# Substitutions in a nanobody against Microviridae VP5

The target is VP5 from Microviridae.

Target sequence: MTLKFYSFHDAITNGYSSPFLQQNRAQAIRTAKWKANESKLQEIEDISLVELGDFNTETGEMFGAKPNQLCKLVDLKETYNAKS

Starting nanobody, numbered sequentially along the chain: ELQLVESGGGLVQAGGSLTVSCAASGFTLGDFLMGWSRQAPGKERELVAGITSLGSIIYADTVKGRFTISRDNAKNTLYLQMNSLKPEDTAMYYCARWEYDVKRYKAKTYWGQGTQVTVSG

Structure prediction before any mutation:
């Protein structure tokens, strides 16, 4: 079985967070949406979710590729729900 | 200098328990995707367990429910508690650190020297 690994990219610092693993892009976006909704807008203005490669869960081998930006976290934050 | 040093392996009876440890130096273990892989003679290396910097954990199906990965960030040490051991668990157990090299667009994996676990019976 192969998972994908993802990171949060900060465009200001050109920094990448420690990779995390998800089965697919949809689940990675769900993770990013949770992070966006837990964060203040100022904290995520320049943060993107990026796909970095594959992780083989049978062998433990990790295969990196050129970063593929999937979305910006500001675009995942719920805009109509300003309440708790 | 980066080092991963496994210890705690040995001979154990089937049904028994054993904890292996990985002492990390030259980096902060809690900042990385860390884990355990194992390799038996004549077989491919297989993932046993992984833990992310945020504490998310994965296990191989063959060890789920029997093995527990954990870390002690104050001691910079990774652990694998192995319970209900079977002869099929016999292998060299390697500590691993996975990272992404953003400059080269490539993954890097660092392995320790391994610690032998042998399950008899």
């Amino acid at each position: 079985m192969t998972l994908k690994f993802y990171s949060f990219h900060d465009a200001i610092t050109n920094g990448y967070s420690s990779p995390f693993l998800q089965q697919n892009r949809a689940q990675a976006i769900r993770t990013a949406k949770w992070k966006a909704n837990e964060s203040k807008l100022q904290e995520i203005e320049d943060i993107s979710l990026v796909e970095l490669g594959d992780f083989n869960t049978e062998t433990g081998e990790m295969f990196g590729a050129k970063p593929n930006q999937l979305c910006k976290l500001v675009d995942l934050k719920e805009t109509y729900n300003a309440k708790s | 200098e980066l080092q991963l040093v496994e210890s705690g392996g040995g001979l154990v009876q089937a049904g028994g328990s054993l904890t292996v440890s990985c002492a990390a130096s030259g980096f902060t273990l809690g900042d990385f995707l860390m884990g355990w892989s194992r390799q038996a003679p004549g077989k491919e290396r297989e993932l046993v367990a992984g833990i992310t910097s945020l504490g998310s954990i994965i296990y191989a199906d063959t060890v789920k429910g029997r093995f527990t990965i954990s870390r002690d960030n104050a001691k910079n040490t990774l652990y694998l508690q192995m319970n209900s051991l079977k002869p099929e668990d016999t292998a060299m157990y390697y500590c691993a650190r996975w990272e992404y090299d953003v400059k080269r667009y490539k993954a890097k994996t660092y392995w320790g020297q391994g610690t032998q676990v042998t399950v008899s019976g």

Every structure and outcome here is a prediction, and none comes from measurement.

1. What does S53I, in the nanobody's CDR2, do? Result: The variant is predicted to bind worse than the starting design, which remains the baseline. Serine only grazes target S18, whereas isoleucine packs against it. A branched hydrocarbon may be a poor partner for this small polar residue.

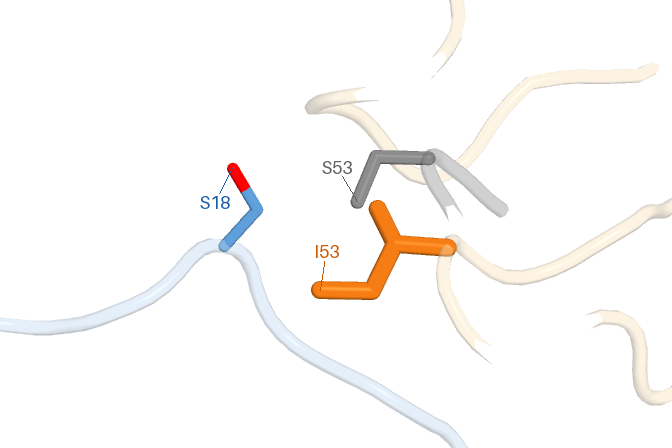
S53I beside target S18, with the old side chain in gray, the new one in orange and the target in blue. The close-ups each come from a single predicted structure, whose polar contacts are dashed; the text goes by what most predictions agree on, which may be fewer bonds.

2. How does E99W in CDR3 fare? Result: Predicted binding is weaker, and the substitution is dropped. Glutamate lies at the edge of target M62, while tryptophan finds no lasting contact. The large ring probably adds hydrophobic surface that the target does not bury.

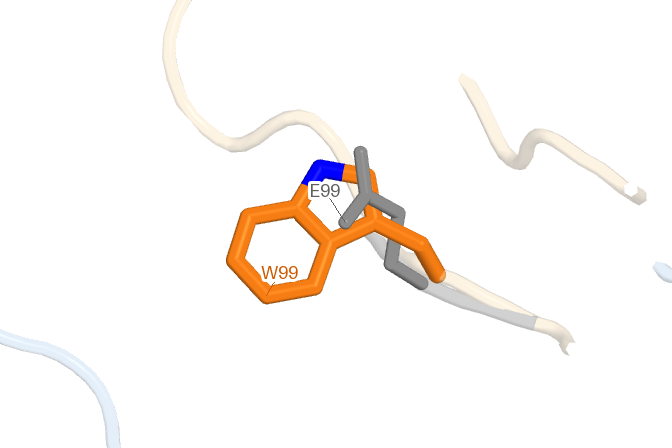
E99W, with no target residue near enough to be drawn.

3. What happens with F32E/E99S, in CDR1 and CDR3? Result: The pair is computed to be favorable and becomes the baseline. Before and after, binder position 32 merely brushes target S18, as position 99 does target M62. These contacts do not explain the gain, and neither substitution can be credited alone.

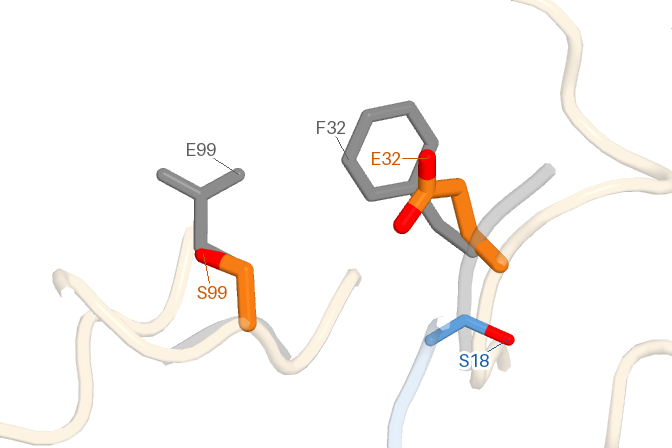
F32E/E99S, shown with target S18.

4. What is the effect of A107V in CDR3? Result: This design is predicted to bind worse, so alanine stays. Valine keeps alanine's packing against target M62 and F63 and adds target F5. Binder L33, I58 and Y105 also gain contacts, with target M62, F55 and A65 respectively. The extra contacts bring no net benefit, perhaps because the branched side chain strains a snug fit.

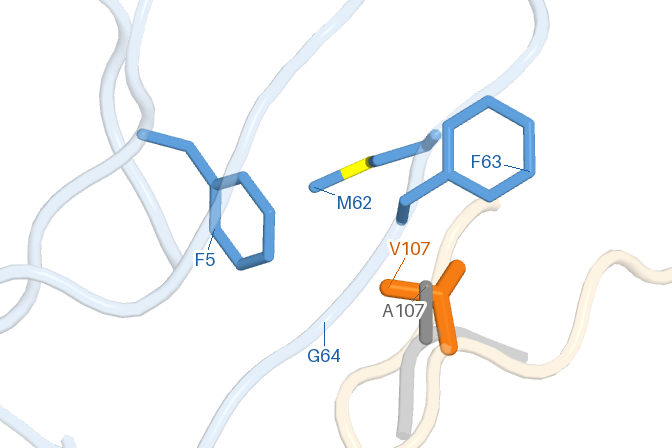
A107V among target F5, M62, F63 and G64.

5. How does L33V/I58H, in CDR1 and CDR2, compare with the baseline? Result: Predicted binding is far weaker, and neither substitution is kept. In the baseline, binder L33 rests against target P19 and L21, and binder I58 skims target L21 and F55. The variant cannot be placed reliably on the target. Shortening the leucine, adding a polar ring near hydrophobic residues, or both could be responsible.

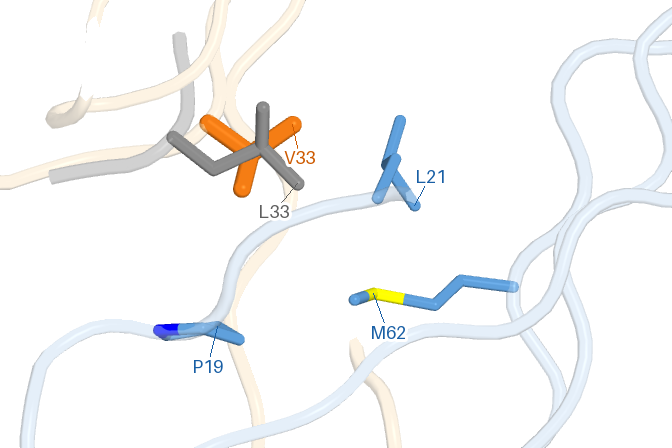
L33V with target P19, L21 and M62.

6. What follows from S56N in CDR2? Result: Predicted binding is about the same, and the baseline keeps serine. Neither side chain holds a steady contact with the target, which may be why exchanging these polar groups matters little.

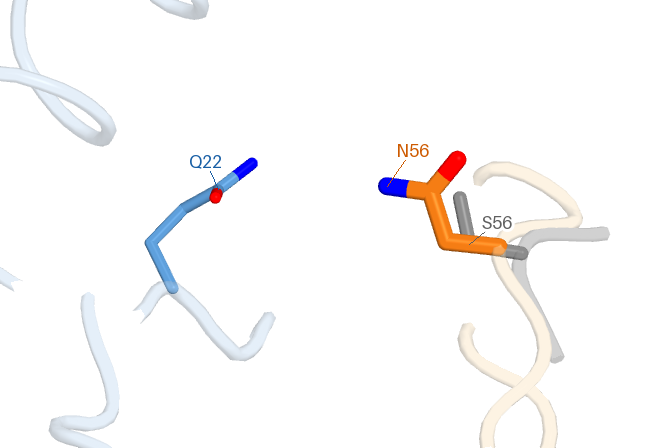
S56N near target Q22.

7. What does Y105V in CDR3 do? Result: It is computed to be strongly unfavorable, and tyrosine is retained. The tyrosine lies against target K66 and P67, while the valine variant has no dependable bound arrangement. A broad ring can cover a proline and the hydrocarbon stem of a lysine, and valine is probably too short to do so.

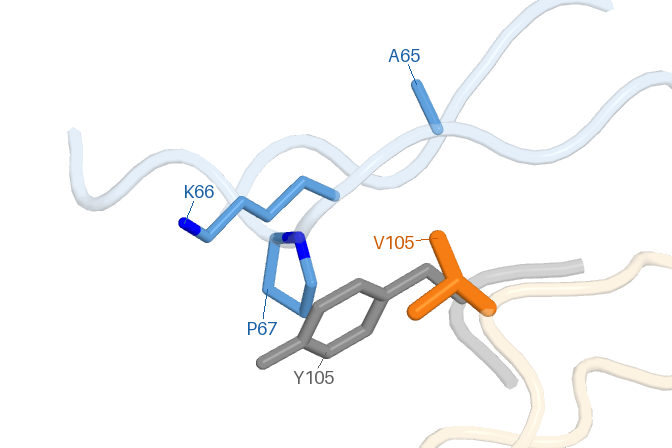
Y105V with target A65, K66 and P67.

8. How does Y105D fare at the same position? Result: The variant is predicted to bind far worse and is set aside. Its position on the target is uncertain. Aspartate could in principle pair with target K66, but the charge apparently cannot replace the ring's packing against that lysine and target P67.

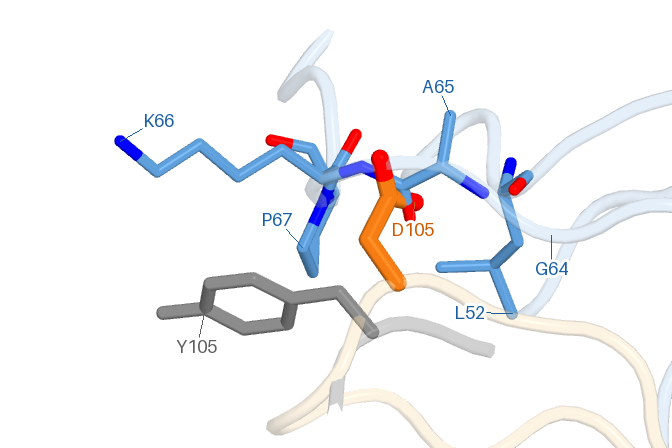
Y105D overlaid on the baseline pose, with target L52, G64, A65, K66 and P67.

9. What comes of S53R/Y105G, in CDR2 and CDR3? Result: Predicted binding is much weaker, so the baseline stands. The substitutions remove a serine that hydrogen-bonds to target S18 in the baseline and the ring that covers target K66 and P67. No reliable complex emerges. Given trials 7 and 8, losing tyrosine may be enough, and arginine's share is unknown.

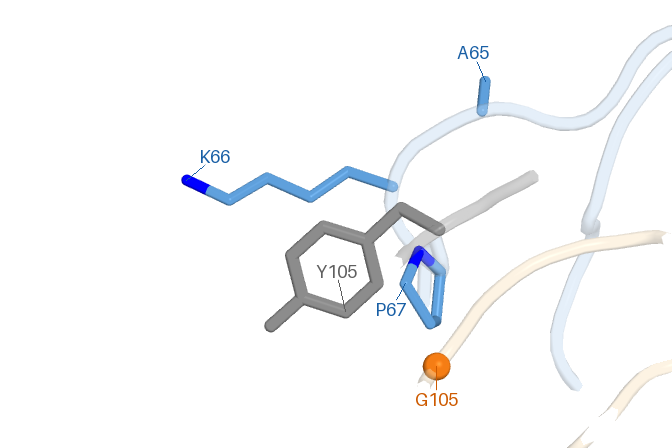
Y105G overlaid on the baseline pose, with target A65, K66 and P67.

10. What is the effect of V102P in CDR3? Result: The design is predicted to bind better and becomes the baseline. Both valine and proline pack against target Y16, so no new partner accounts for the gain. Proline may sit well on the aromatic face, or its restricted backbone may steady the loop.

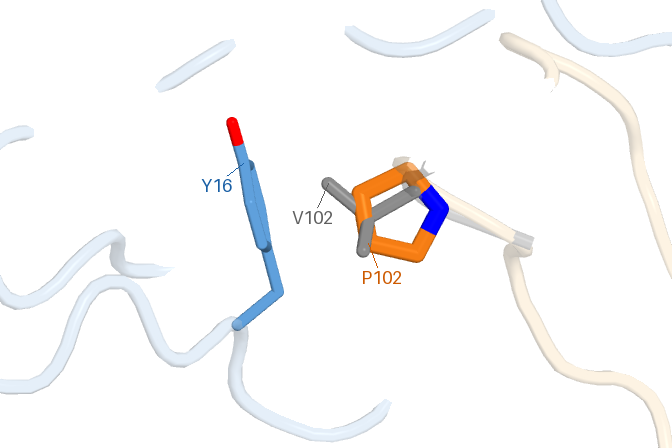
V102P beside target Y16.

11. How does Y105E/A107L in CDR3 fare? Result: The pair is computed to be highly unfavorable and is discarded. In the baseline, binder Y105 packs along target A65, K66 and P67, with a main-chain hydrogen bond to A65, while binder A107 meets target M62 and F63. The variant yields no trustworthy pose. Both ring loss and crowding would fit earlier trials, but their effects cannot be separated here.

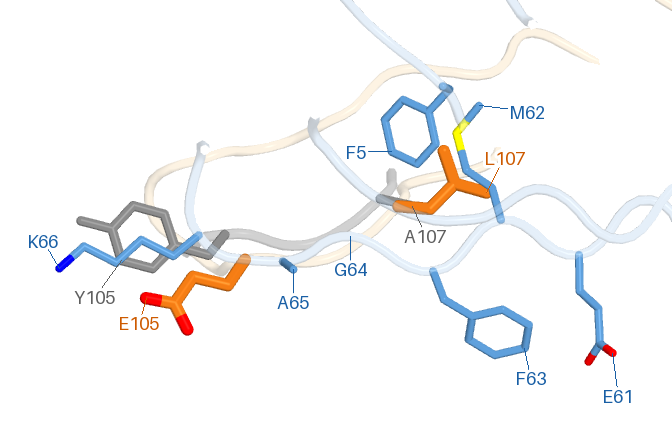
Y105E/A107L overlaid on the baseline pose, with target residues including F5, M62, F63, A65 and K66.

12. What happens with I58D/W98V, in CDR2 and CDR3? Result: Predicted binding is far weaker, and the baseline is unchanged. Binder W98 packs against target F55 and M62 and hydrogen-bonds to the backbone of target G60. Valine has neither that reach nor a side-chain donor, and aspartate would bring charge near target L21 and F55, which binder I58 grazes. Either could explain why the variant has no convincing placement.

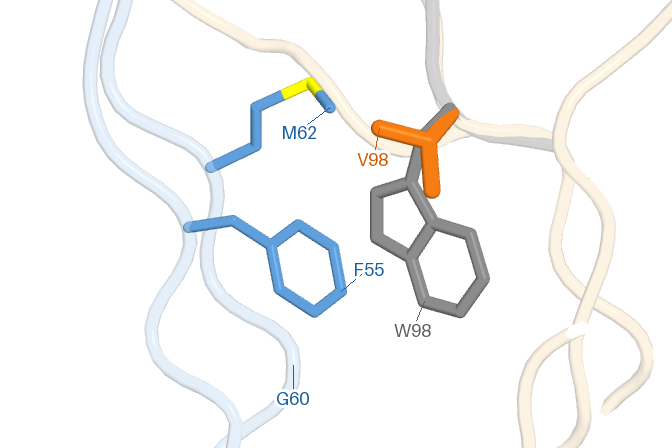
W98V overlaid on the baseline pose, with target F55, G60 and M62.

13. What does T52D in CDR2 do? Result: Predicted binding is stronger, and the substitution joins the baseline. Threonine has no persistent contact, whereas aspartate packs against target F20 and hydrogen-bonds to the backbone of target L21, presumably accepting from its NH. Binder S53 gains a hydrogen bond to the backbone of target S18, binder D31 trades its backbone bond to S18 for a side-chain one, and binder L33 reaches target M62. The new polar anchor may help seat its neighbors.

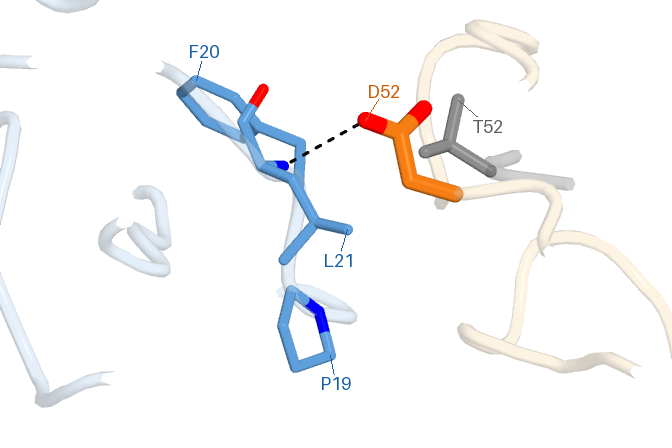
T52D with target P19, F20 and L21.

14. How does D52L compare at that position? Result: The variant is predicted to bind far worse, so aspartate stays. Leucine packs against target L21, but its side chain cannot hydrogen-bond. Binder S53 now touches target F20, yet binder D31 and S53 lose their bonds to target S18, and binder L33 leaves target M62. This suggests that hydrogen bonding matters more here than hydrophobic bulk.

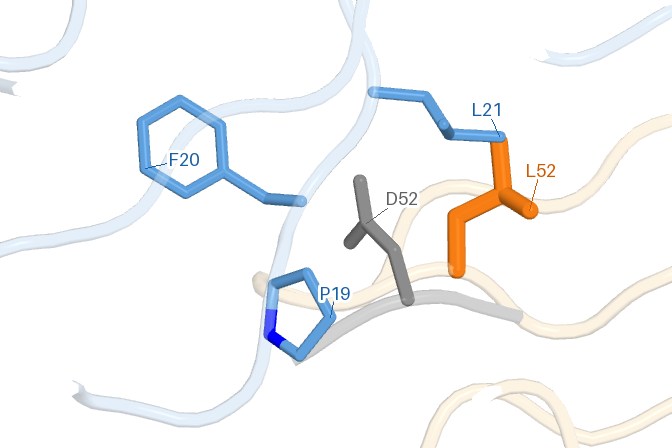
D52L with target P19, F20 and L21.

15. What follows from L33V/Y100N, in CDR1 and CDR3? Result: The combination is computed to be strongly unfavorable and is not kept. Valine retains target P19 but loses L21 and M62. Asparagine retains target F5 and L52 but loses G64, P67 and tyrosine's hydrogen bond to the A65 backbone. Contacts with target S18 also thin out, although binder I58 gains target L3 and F55. Both shorter side chains may contribute to the outcome.

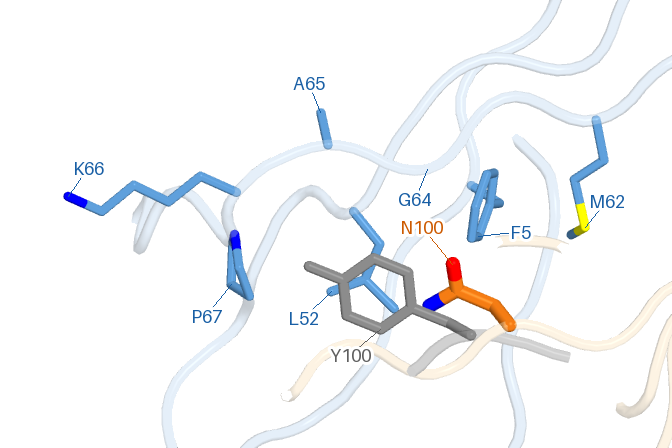
Y100N with target residues including F5, L52, G64, A65 and P67.

16. What is the effect of K106R in CDR3? Result: Predicted binding is essentially unchanged, and lysine remains. Both side chains are positively charged, and both residues only skirt target G64, so the interface probably changes little.

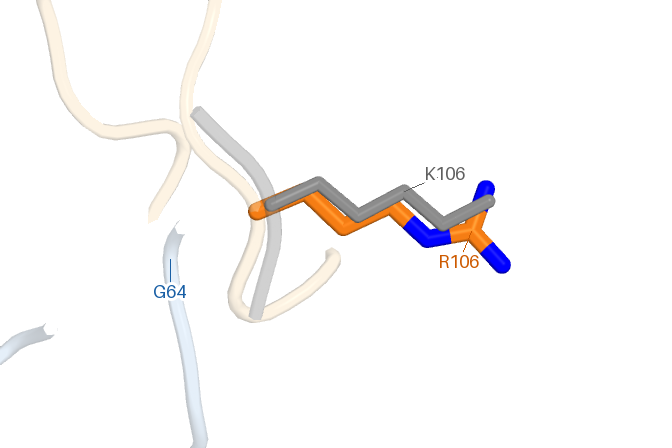
K106R near target G64.

17. How does D52I/Y100M, in CDR2 and CDR3, fare? Result: This design is predicted to bind much worse, and the baseline holds. Isoleucine touches target L21 without aspartate's hydrogen bond. Methionine keeps target F5 and L52 and adds G53 and M62, but gives up G64, P67 and the bond to A65. Among other shifts, binder L33 exchanges target L21 and M62 for F5, and binder S53 loses its bond to the target S18 backbone. New packing seems not to repay the lost bonds, though neither substitution is isolated.

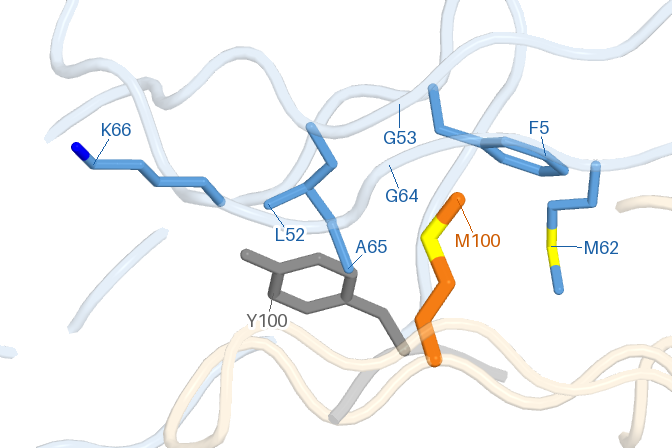
Y100M with target residues including F5, L52, G53, M62 and A65.

The best design overall carries F32E/T52D/E99S/V102P. It is predicted to bind far better than the starting nanobody, and its interface is modelled with confidence.

Final sequence: ELQLVESGGGLVQAGGSLTVSCAASGFTLGDELMGWSRQAPGKERELVAGIDSLGSIIYADTVKGRFTISRDNAKNTLYLQMNSLKPEDTAMYYCARWSYDPKRYKAKTYWGQGTQVTVSG

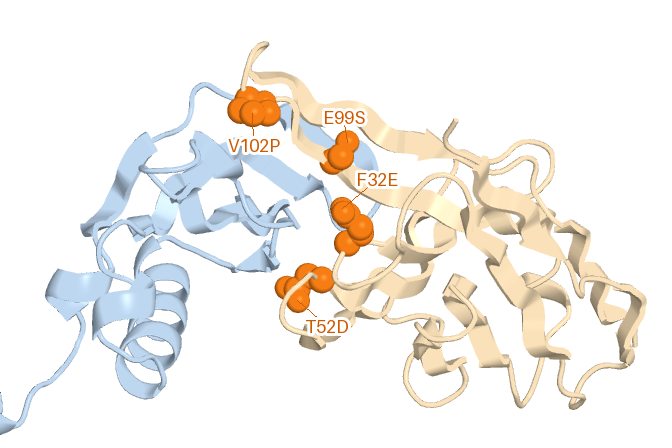
The whole final complex, with the target in pale blue, the binder in pale orange and side chains that differ from the start as orange spheres.

Against VP5, the predictions favor an aromatic CDR3. Binder W98 covers target F55, G60 and M62, binder Y100 spans target F5, L52, G64 and P67, and both hydrogen-bond to the target backbone. Binder Y105 lies along target A65, K66 and P67. The evidence is firmest for Y105, since W98 and Y100 are replaced only alongside other residues. The same caution applies to binder L33, whose hydrophobic side chain reaches target P19, L21 and M62. Binder L47, in the framework, packs against target F55, T57 and G60 but is never varied.

Around this core, the predictions favor aspartate at binder position 52 to bond with the target L21 backbone, serine at 53 beside target S18 and P19, proline at 102 against target Y16, and a small alanine at 107. F32E/E99S is supported only as a pair, and positions 56 and 106 tolerate the conservative substitutions tried. The predictions argue against shrinking the interface aromatics, putting branched hydrophobic side chains at 52 or 53, and adding bulk at 99 or 107.